Scientist: The target is the preprotein translocase subunit SecB from an unclassified Flavobacterium, and the binder is a 90-residue minibinder.

The target sequence is: MENKDQISFGLRKITTEQFAIIESAFDKANQNIQIGNGLRFGFNLEKRVITVLLSVQFNQDKGPFLLLEIGCLFEIIPEHWKTLYDEDTKEIKIPIALARHLVVLAMGTLRGVLHAKTENTPFNMFLLPTINVTEMVKEDVTIKTIDSVELK

The starting design is: DENVASAEVGVYWAKDERGKKAALFQIYFIDKQGNKGMPAYNKVLREEGGLTRAQAYRQIKKQLEKLRPYIKNKEIYELIERQVEEIFAQ

Backbone model:
């Protein structure tokens, strides 16, 4: 089967949603560091945008010491938007393959932004690890636009 | 949310990208098995001239009002409110 049902999109904007360094929570001598990631999807109906909101948090005993959240805004062409958004149900359904692809792109972006934000600080040694996107996105993503806050 | 048994609030004094005083406000939900996971809510609080404790408190209270319709379990919401009050009472 040809791949003619691929969704066309373009990365329109990258945002830094949140960034913080909590120096008091970091102990150089402690090698026990826990890393967590957060993922959520946003949207803008007028602009036909799906936003991947992706975060990383580094923790030690006292709590988080480094946090970054970004947004990657992907504009979908009108012809393909119709296959994602149902005006009758007010739902956006992102097929699992598309959702995973967008998350992979956002993951690379998060890694680059983390490096840049921490450059010239002692925290530049902290890199985003390899993350299993298949485990992060296990099914189609459904957004009920009535129940969700639209992003600008 | 039906699996949520408790919540934990964290407030951490931080610096933002300008190097000015900021705060990280987090809410963790704890499930019935005791797992905490990633924070359900993260917000870096900031002001143009650097964040004061009083400003942090006011901003957190505003964030809680925005979150109220999304935290359907009233007892969990009230627990979060109590924890915020405890943090700022010190």
């Amino acid at each position: 089967m040809e791949n003619k049902d691929q969704i066309s999109f373009g990365l329109r904007k990258i945002t830094t949603e949140q960034f913080a360094i909590i120096e008091s929570a970091f102990d150089k001598a402690n090698q026990n560091i826990q890393i967590g990631n957060g993922l959520r999807f946003g949207f803008n109906l007028e602009k036909r945008v799906i936003t991947v909101l992706l975060s990383v948090q580094f923790n030690q005993d006292k709590g988080p010491f480094l946090l970054l959240e970004i947004g990657c805004l992907f504009e979908i062409i009108p012809e393909h938007w119709k296959t994602l958004y149902d005006e009758d149900t007010k739902e956006i359904k992102i097929p699992i393959a598309l959702a995973r692809h967008l998350v992979v792109l956002a993951m690379g972006t998060l890694r680059g932004v983390l490096h840049a934000k921490t450059e010239n600080t002692p925290f530049n040694m902290f890199l985003l690890p390899t993350i299993n996107v298949t485990e992060m996105v296990k099914e189609d993503v459904t957004i009920k636009t009535i129940d969700s806050v639209e992003l600008k | 949310d039906e699996n949520v048994a408790s919540a934990e609030v964290g407030v951490y004094w931080a610096k933002d990208e300008r190097g000015k005083k900021a705060a990280l406000f987090q809410i963790y939900f704890i499930d019935k098995q005791g797992n905490k996971g990633m924070p359900a809510y993260n917000k870096v609080l900031r002001e143009e001239g650097g964040l004061t404790r009083a400003q942090a408190y006011r901003q957190i209270k505003k964030q809680l009002e925005k979150l109220r319709p999304y935290i359907k379990n009233k007892e969990i919401y009230e627990l979060i409110e109590r924890q915020v009050e405890e943090i700022f009472a010190q």

What site does it occupy?

Colleague: The site consists mostly of target strands and a neighbouring loop. All the structures here are computer models, and the effects on binding are predicted from them rather than measured.

On binder strand 1, Y12 rests against target I22, G63 and P64, A14 touches target I22, and K15 shares a backbone hydrogen bond with target I21. On strand 2, L24 meets target P64 and L67, while Q26 and Y28 both hydrogen-bond to target Q57. On strand 3, N42 and V44 make backbone hydrogen bonds to target Q18. From the binder's loops, E17 lies against target F19, and M38 against target G36 and N37.

Scientist: Tag the variant with binder changes P39H and N42T: better, worse or tie.

Colleague: Predicted to be far worse. Binder P39 is a loop residue that only grazes target Q57, and N42 bonds to target Q18 through its backbone. The variant cannot be placed reliably on the target, so its contacts are unknown and neither change can be singled out. The start remains the working design.

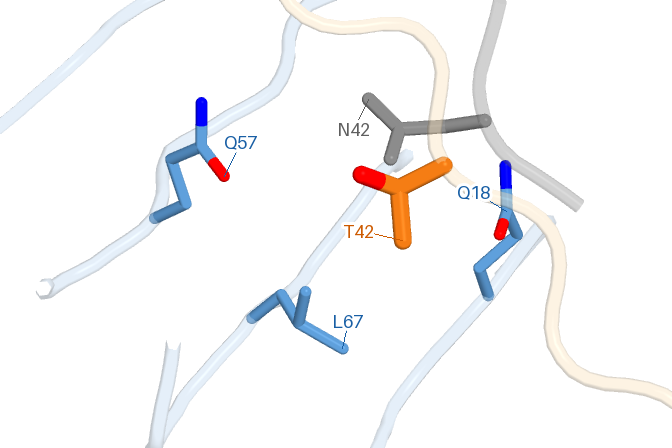
Binder change N42T near target Q18, Q57 and L67, with the old side chain gray, the new one orange and target residues blue. The close-ups each come from a single predicted structure, whose polar contacts are dashed; some don't hold up in repeat predictions, and the text doesn't count them.

Scientist: Does K15W with Q26Y help or hurt?

Colleague: It hurts predicted binding badly. Large aromatics replace the residues that bond to target I21 and Q57, and no dependable binding arrangement emerges. Tyrosine may be too bulky to reproduce glutamine's hydrogen bond, though the tryptophan could also be responsible.

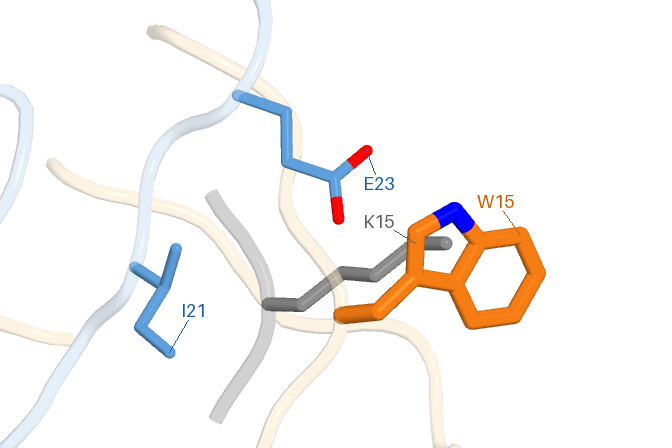
Binder change K15W beside target I21 and E23.

Scientist: How does Q26R with K43F look for binding?

Colleague: Poor; predicted binding deteriorates sharply. Binder Q26, a neutral partner for target Q57, becomes longer and charged, while K43 on strand 3, which only brushes target Q18, becomes aromatic. Disruption at Q57 is plausible, but the variant's placement is too uncertain to confirm it.

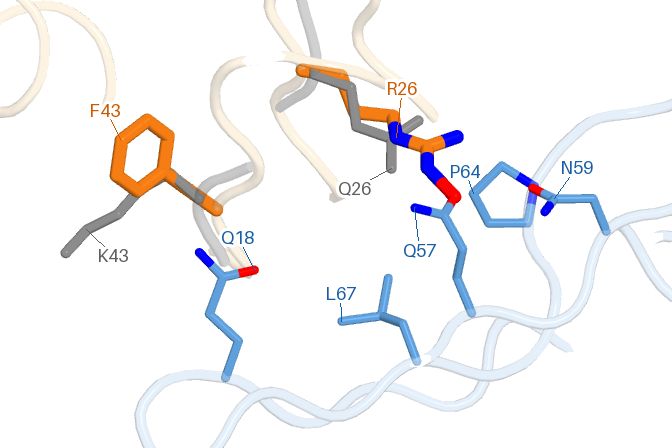
Binder changes Q26R and K43F with target Q18, Q57, N59, P64 and L67.

Scientist: Is binding worse or better with Y12R and K43N?

Colleague: Worse, by prediction. Binder R12 still touches target I22 and bonds to the backbone of target K62, but gives up tyrosine's contacts with target G63 and P64. Binder position 43 stays marginal. Elsewhere, binder L24 trades target P64 for I22, binder Q26 loses its bond to target Q57, and binder M38 leaves target G36. A flat ring probably seats against the target loop better than a flexible, charged chain.

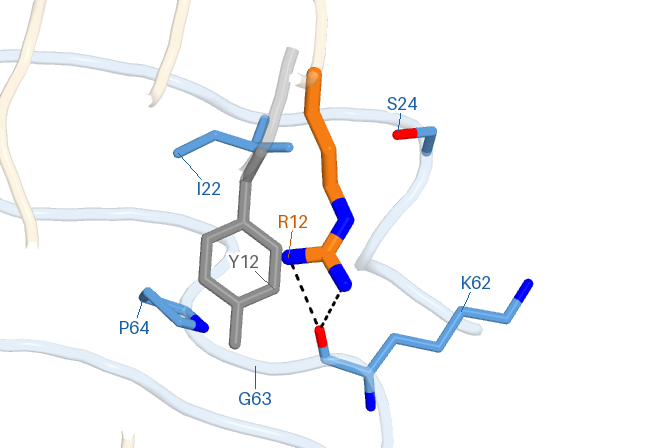
Binder change Y12R among target I22, S24, K62, G63 and P64.

Scientist: Where does the variant with A14E and Y28F stand relative to the working design?

Colleague: Far behind in predicted binding, with no trustworthy placement. A14E puts a charge where alanine touches the hydrophobic target I22, and Y28F removes the hydroxyl that can bond to target Q57. Either could be costly.

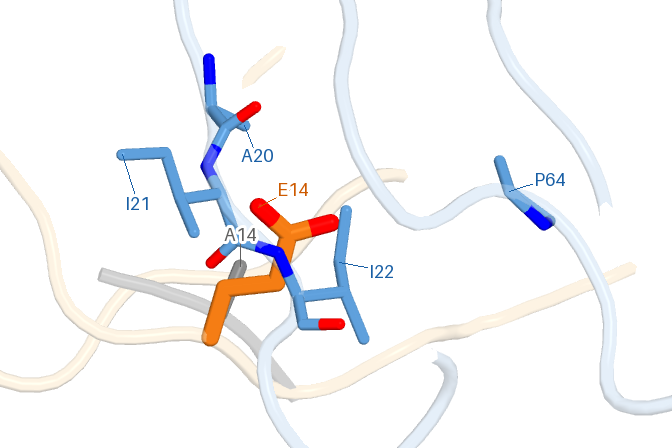
Binder change A14E, laid onto the earlier design's pose, near target A20, I21, I22 and P64.

Scientist: Better, worse or tie for K15L with P39L?

Colleague: Much worse in the prediction, and the binder's position is unresolved. Binder K15 bonds to target I21 through its backbone, which leucine could also do, and P39 hardly reaches target Q57, so the old contacts don't explain this. Losing proline's rigidity in the loop is one possibility.

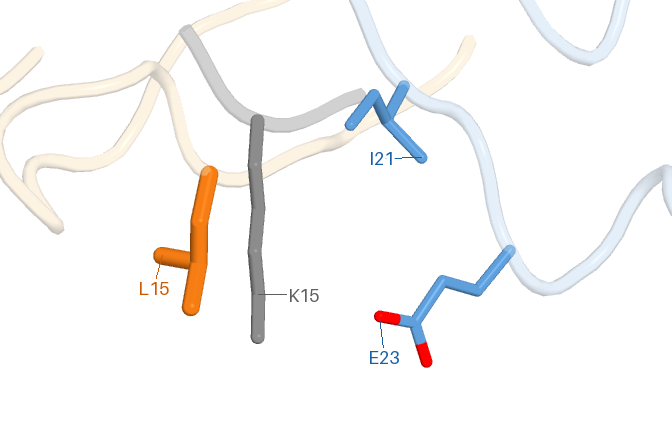
Binder change K15L beside target I21 and E23.

Scientist: Does N42S with E75K help or hurt?

Colleague: It helps predicted binding greatly, and this becomes the working design. Binder S42 keeps the backbone bond to target Q18, while position 75, on helix 2, has no lasting target contact before or after. The contacts don't account for the gain. The smaller serine may fit more easily, but the charge reversal could contribute too.

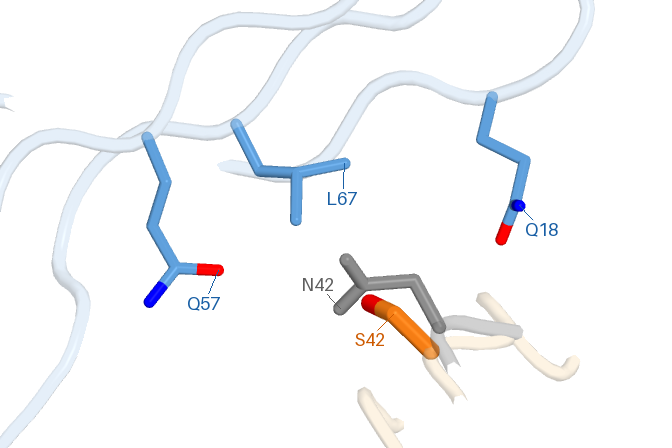
Binder change N42S near target Q18, Q57 and L67.

Scientist: How do Y12F and Y41F look?

Colleague: Unremarkable, with predicted binding about unchanged, so neither is kept. Binder F12 lies against target I22 and P64 just as the tyrosine does, and position 41 on strand 3 makes no stable contact either way. The ring at 12 seems to matter more than its hydroxyl.

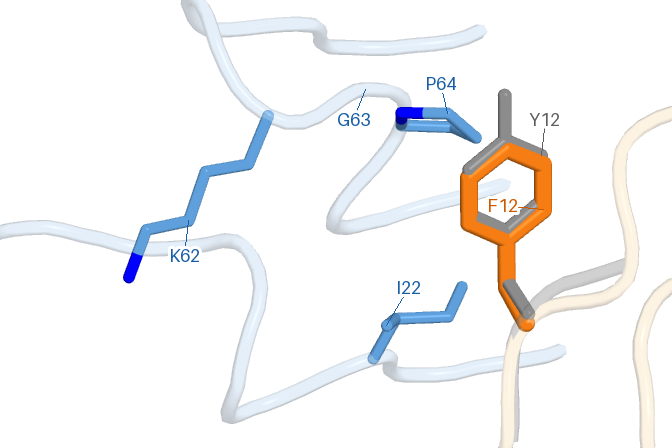
Binder change Y12F with target I22, K62, G63 and P64.

Scientist: Is binding worse or better with S42N and Y70H?

Colleague: It is predicted to be worse. The backbone bond from binder position 42 to target Q18 persists, and position 70 on helix 1 engages the target in neither form. Since binder K75 is still present, this supports a preference for serine at 42, although Y70H prevents a clean comparison.

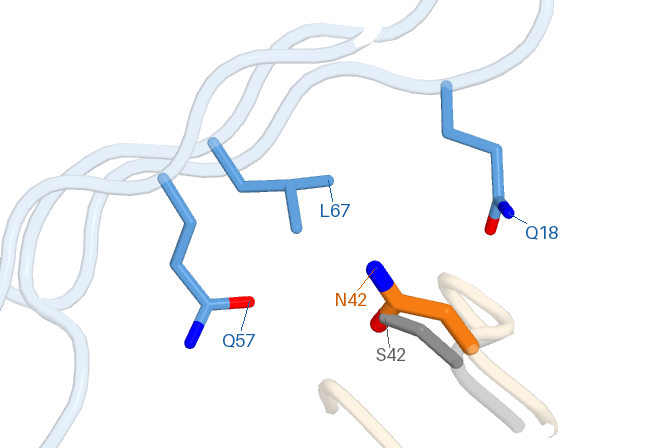
Binder change S42N near target Q18, Q57 and L67.

Scientist: Where do Q26S and K66R leave us against the working design?

Colleague: Far behind in computed binding. Binder S26 loses glutamine's hydrogen bond to target Q57, presumably because it is too short, and binder Y28 loses its bond there too. Binder M38 shifts from target N37 to Q57. Position 66 on helix 1 has no steady contact in either form, so the broken polar network is the likelier cause.

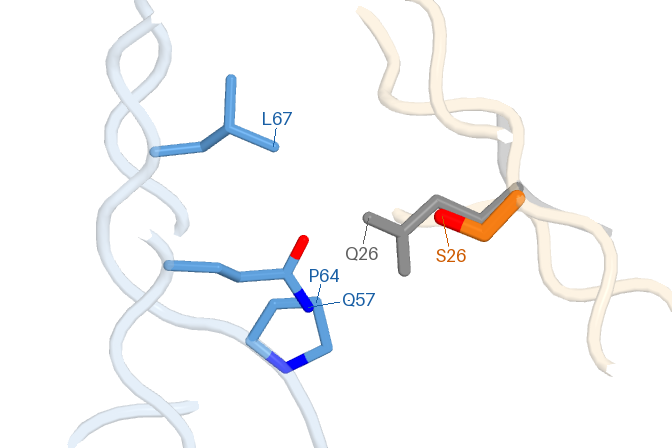
Binder change Q26S with target Q57, P64 and L67.

Scientist: Tag the variant with A14F and V44I: better, worse or tie.

Colleague: Predicted to be far better, and both changes join the working design. Binder F14 covers target A20 as well as I22. Binder I44 lies against target Q18 and F19, where valine touches Q18 and A20. Binder E17 also gains a salt bridge to target K117, M38 reaches target Q57, and S42 adds a hydrogen bond to target Q18.

The backbone bonds from binder 44 to target Q18 and from binder K15 to target I21 disappear. Fuller hydrophobic packing and the new polar contacts seem to outweigh that, though the credit belongs to the pair.

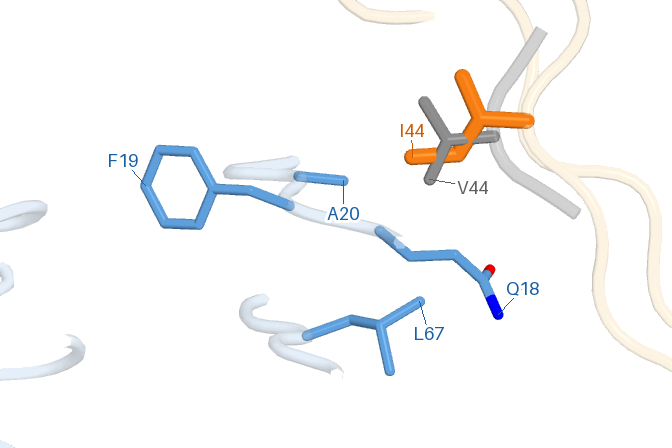
Binder change V44I beside target Q18, F19, A20 and L67.

Scientist: Does M38S with S42N help or hurt?

Colleague: It hurts a great deal in the prediction. Binder M38 spreads over target G36, N37 and Q57, whereas serine offers just a hydrogen bond to the N37 backbone. Binder N42 loses serine's bonds to target Q18, although I44 picks up a backbone bond there. The new bonds apparently cannot replace what is lost.

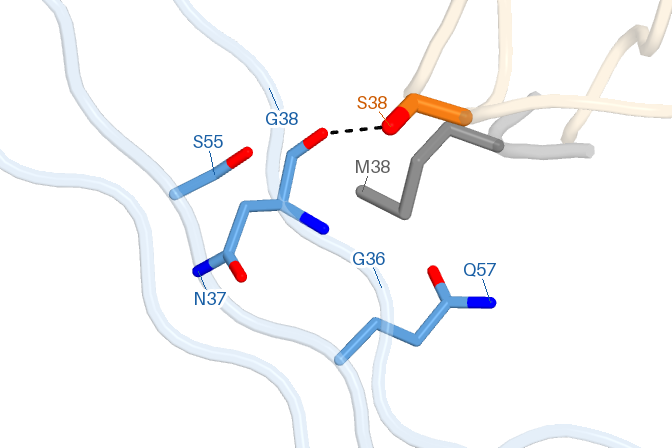
Binder change M38S with target G36, N37, G38, S55 and Q57.

Scientist: How does S42A with I44L look for binding?

Colleague: Poor; expected binding falls steeply. Binder A42 has no hydroxyl and no longer bonds to target Q18, while L44 only skims target F19. Binder E17 also loses both target F19 and K117. Leucine is the same size as isoleucine but branches farther from the backbone, so shape may matter alongside the missing hydroxyl.

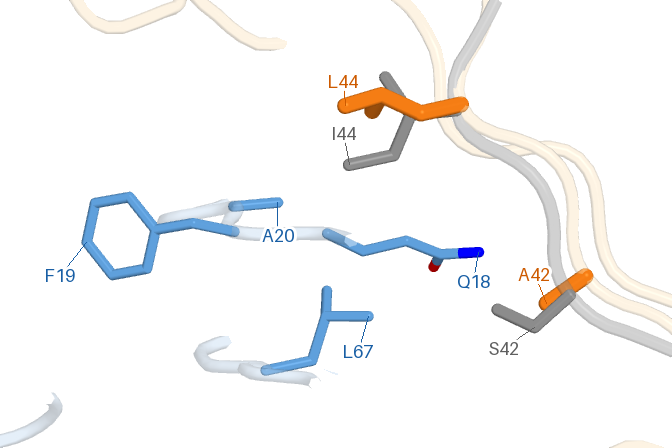
Binder changes I44L and S42A near target Q18, F19, A20 and L67.

Scientist: Is binding worse or better with Y28K and P39A?

Colleague: Far worse, as modelled. Binder K28 sits at the fringe of target Q57 and N59 without tyrosine's hydrogen bond, and A39 is as peripheral as proline. At target Q18, binder S42 loses a hydrogen bond while I44 gains a backbone one. A rigid ring may position a polar group better than lysine can, and the loop may also miss its proline.

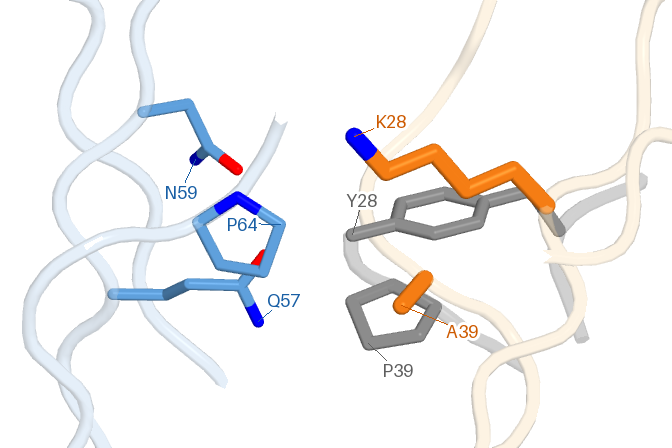
Binder changes Y28K and P39A with target Q57, N59 and P64.

Scientist: Where does the variant with binder changes K62R and Q63H stand?

Colleague: About level with the working design in predicted binding, so it isn't carried forward. Both positions are on binder helix 1 and make no persistent target contact before or after, which fits the lack of effect.

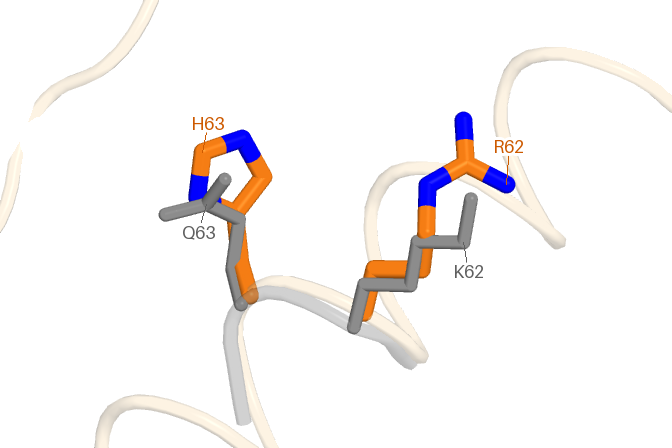
Binder changes K62R and Q63H, with no target residue close enough to be drawn.

Scientist: Better, worse or tie for E17Y with Y28M?

Colleague: Worse, by prediction. Binder Y17 keeps neither glutamate's contact with target F19 nor its salt bridge to target K117, and M28 loses the bond to target Q57. Tyrosine lacks the negative charge and methionine lacks the hydroxyl, so both may contribute.

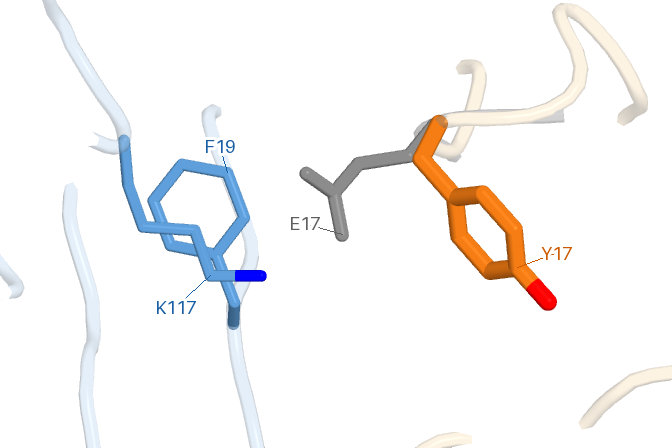
Binder change E17Y near target F19 and K117.

Scientist: Does E17F with L24H help or hurt?

Colleague: It hurts predicted binding severely, leaving no reliable model of the complex. Binder F17 cannot form a salt bridge with target K117, and H24 puts a polar ring where leucine nestles against target I22, P64 and L67. Both are plausible causes.

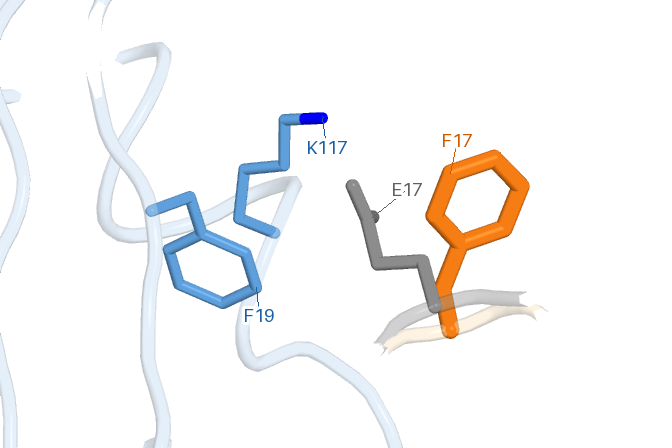
Binder change E17F, laid onto the earlier design's pose, near target F19 and K117.

Scientist: Which design is best overall?

Colleague: The one carrying A14F, N42S, V44I and E75K. It is predicted to bind far better than the start, and its interface is modelled with confidence.

Its sequence is: DENVASAEVGVYWFKDERGKKAALFQIYFIDKQGNKGMPAYSKILREEGGLTRAQAYRQIKKQLEKLRPYIKNKKIYELIERQVEEIFAQ

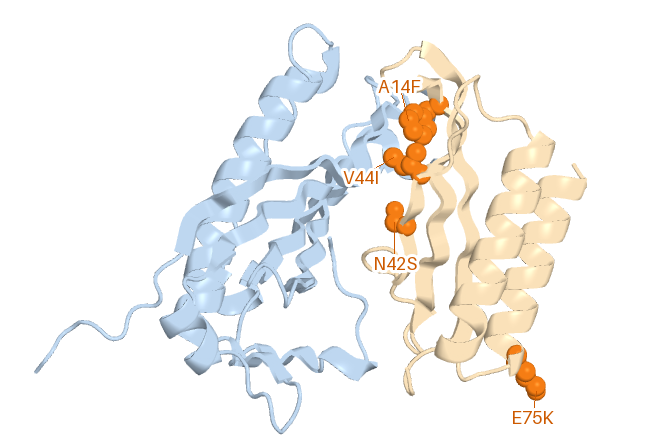
The whole final complex, with the target pale blue, the binder pale orange and side chains that differ from the start as orange spheres.

Scientist: What does this target want from a binder?

Colleague: The predictions favor hydrophobic cover over target A20, I22, P64 and L67, supplied by an aromatic ring at binder 12, phenylalanine at 14 and leucine at 24. They also favor isoleucine at 44 against target Q18 and F19, and methionine at 38 across target G36, N37 and Q57. The preferred polar partners are binder Q26 and Y28 for target Q57, a small hydroxyl-bearing serine at 42 for target Q18, and a negative glutamate at 17 for target K117.

They argue against charged or polar replacements at binder 12, 14 and 24, shortening 38, leucine at 44, and replacing any of those polar partners. Binder P39 is best left alone, since every variant that replaces it fares far worse, whereas helix positions 62 and 63 appear tolerant. All the changes come in pairs, so each single-position preference remains an inference from the predictions.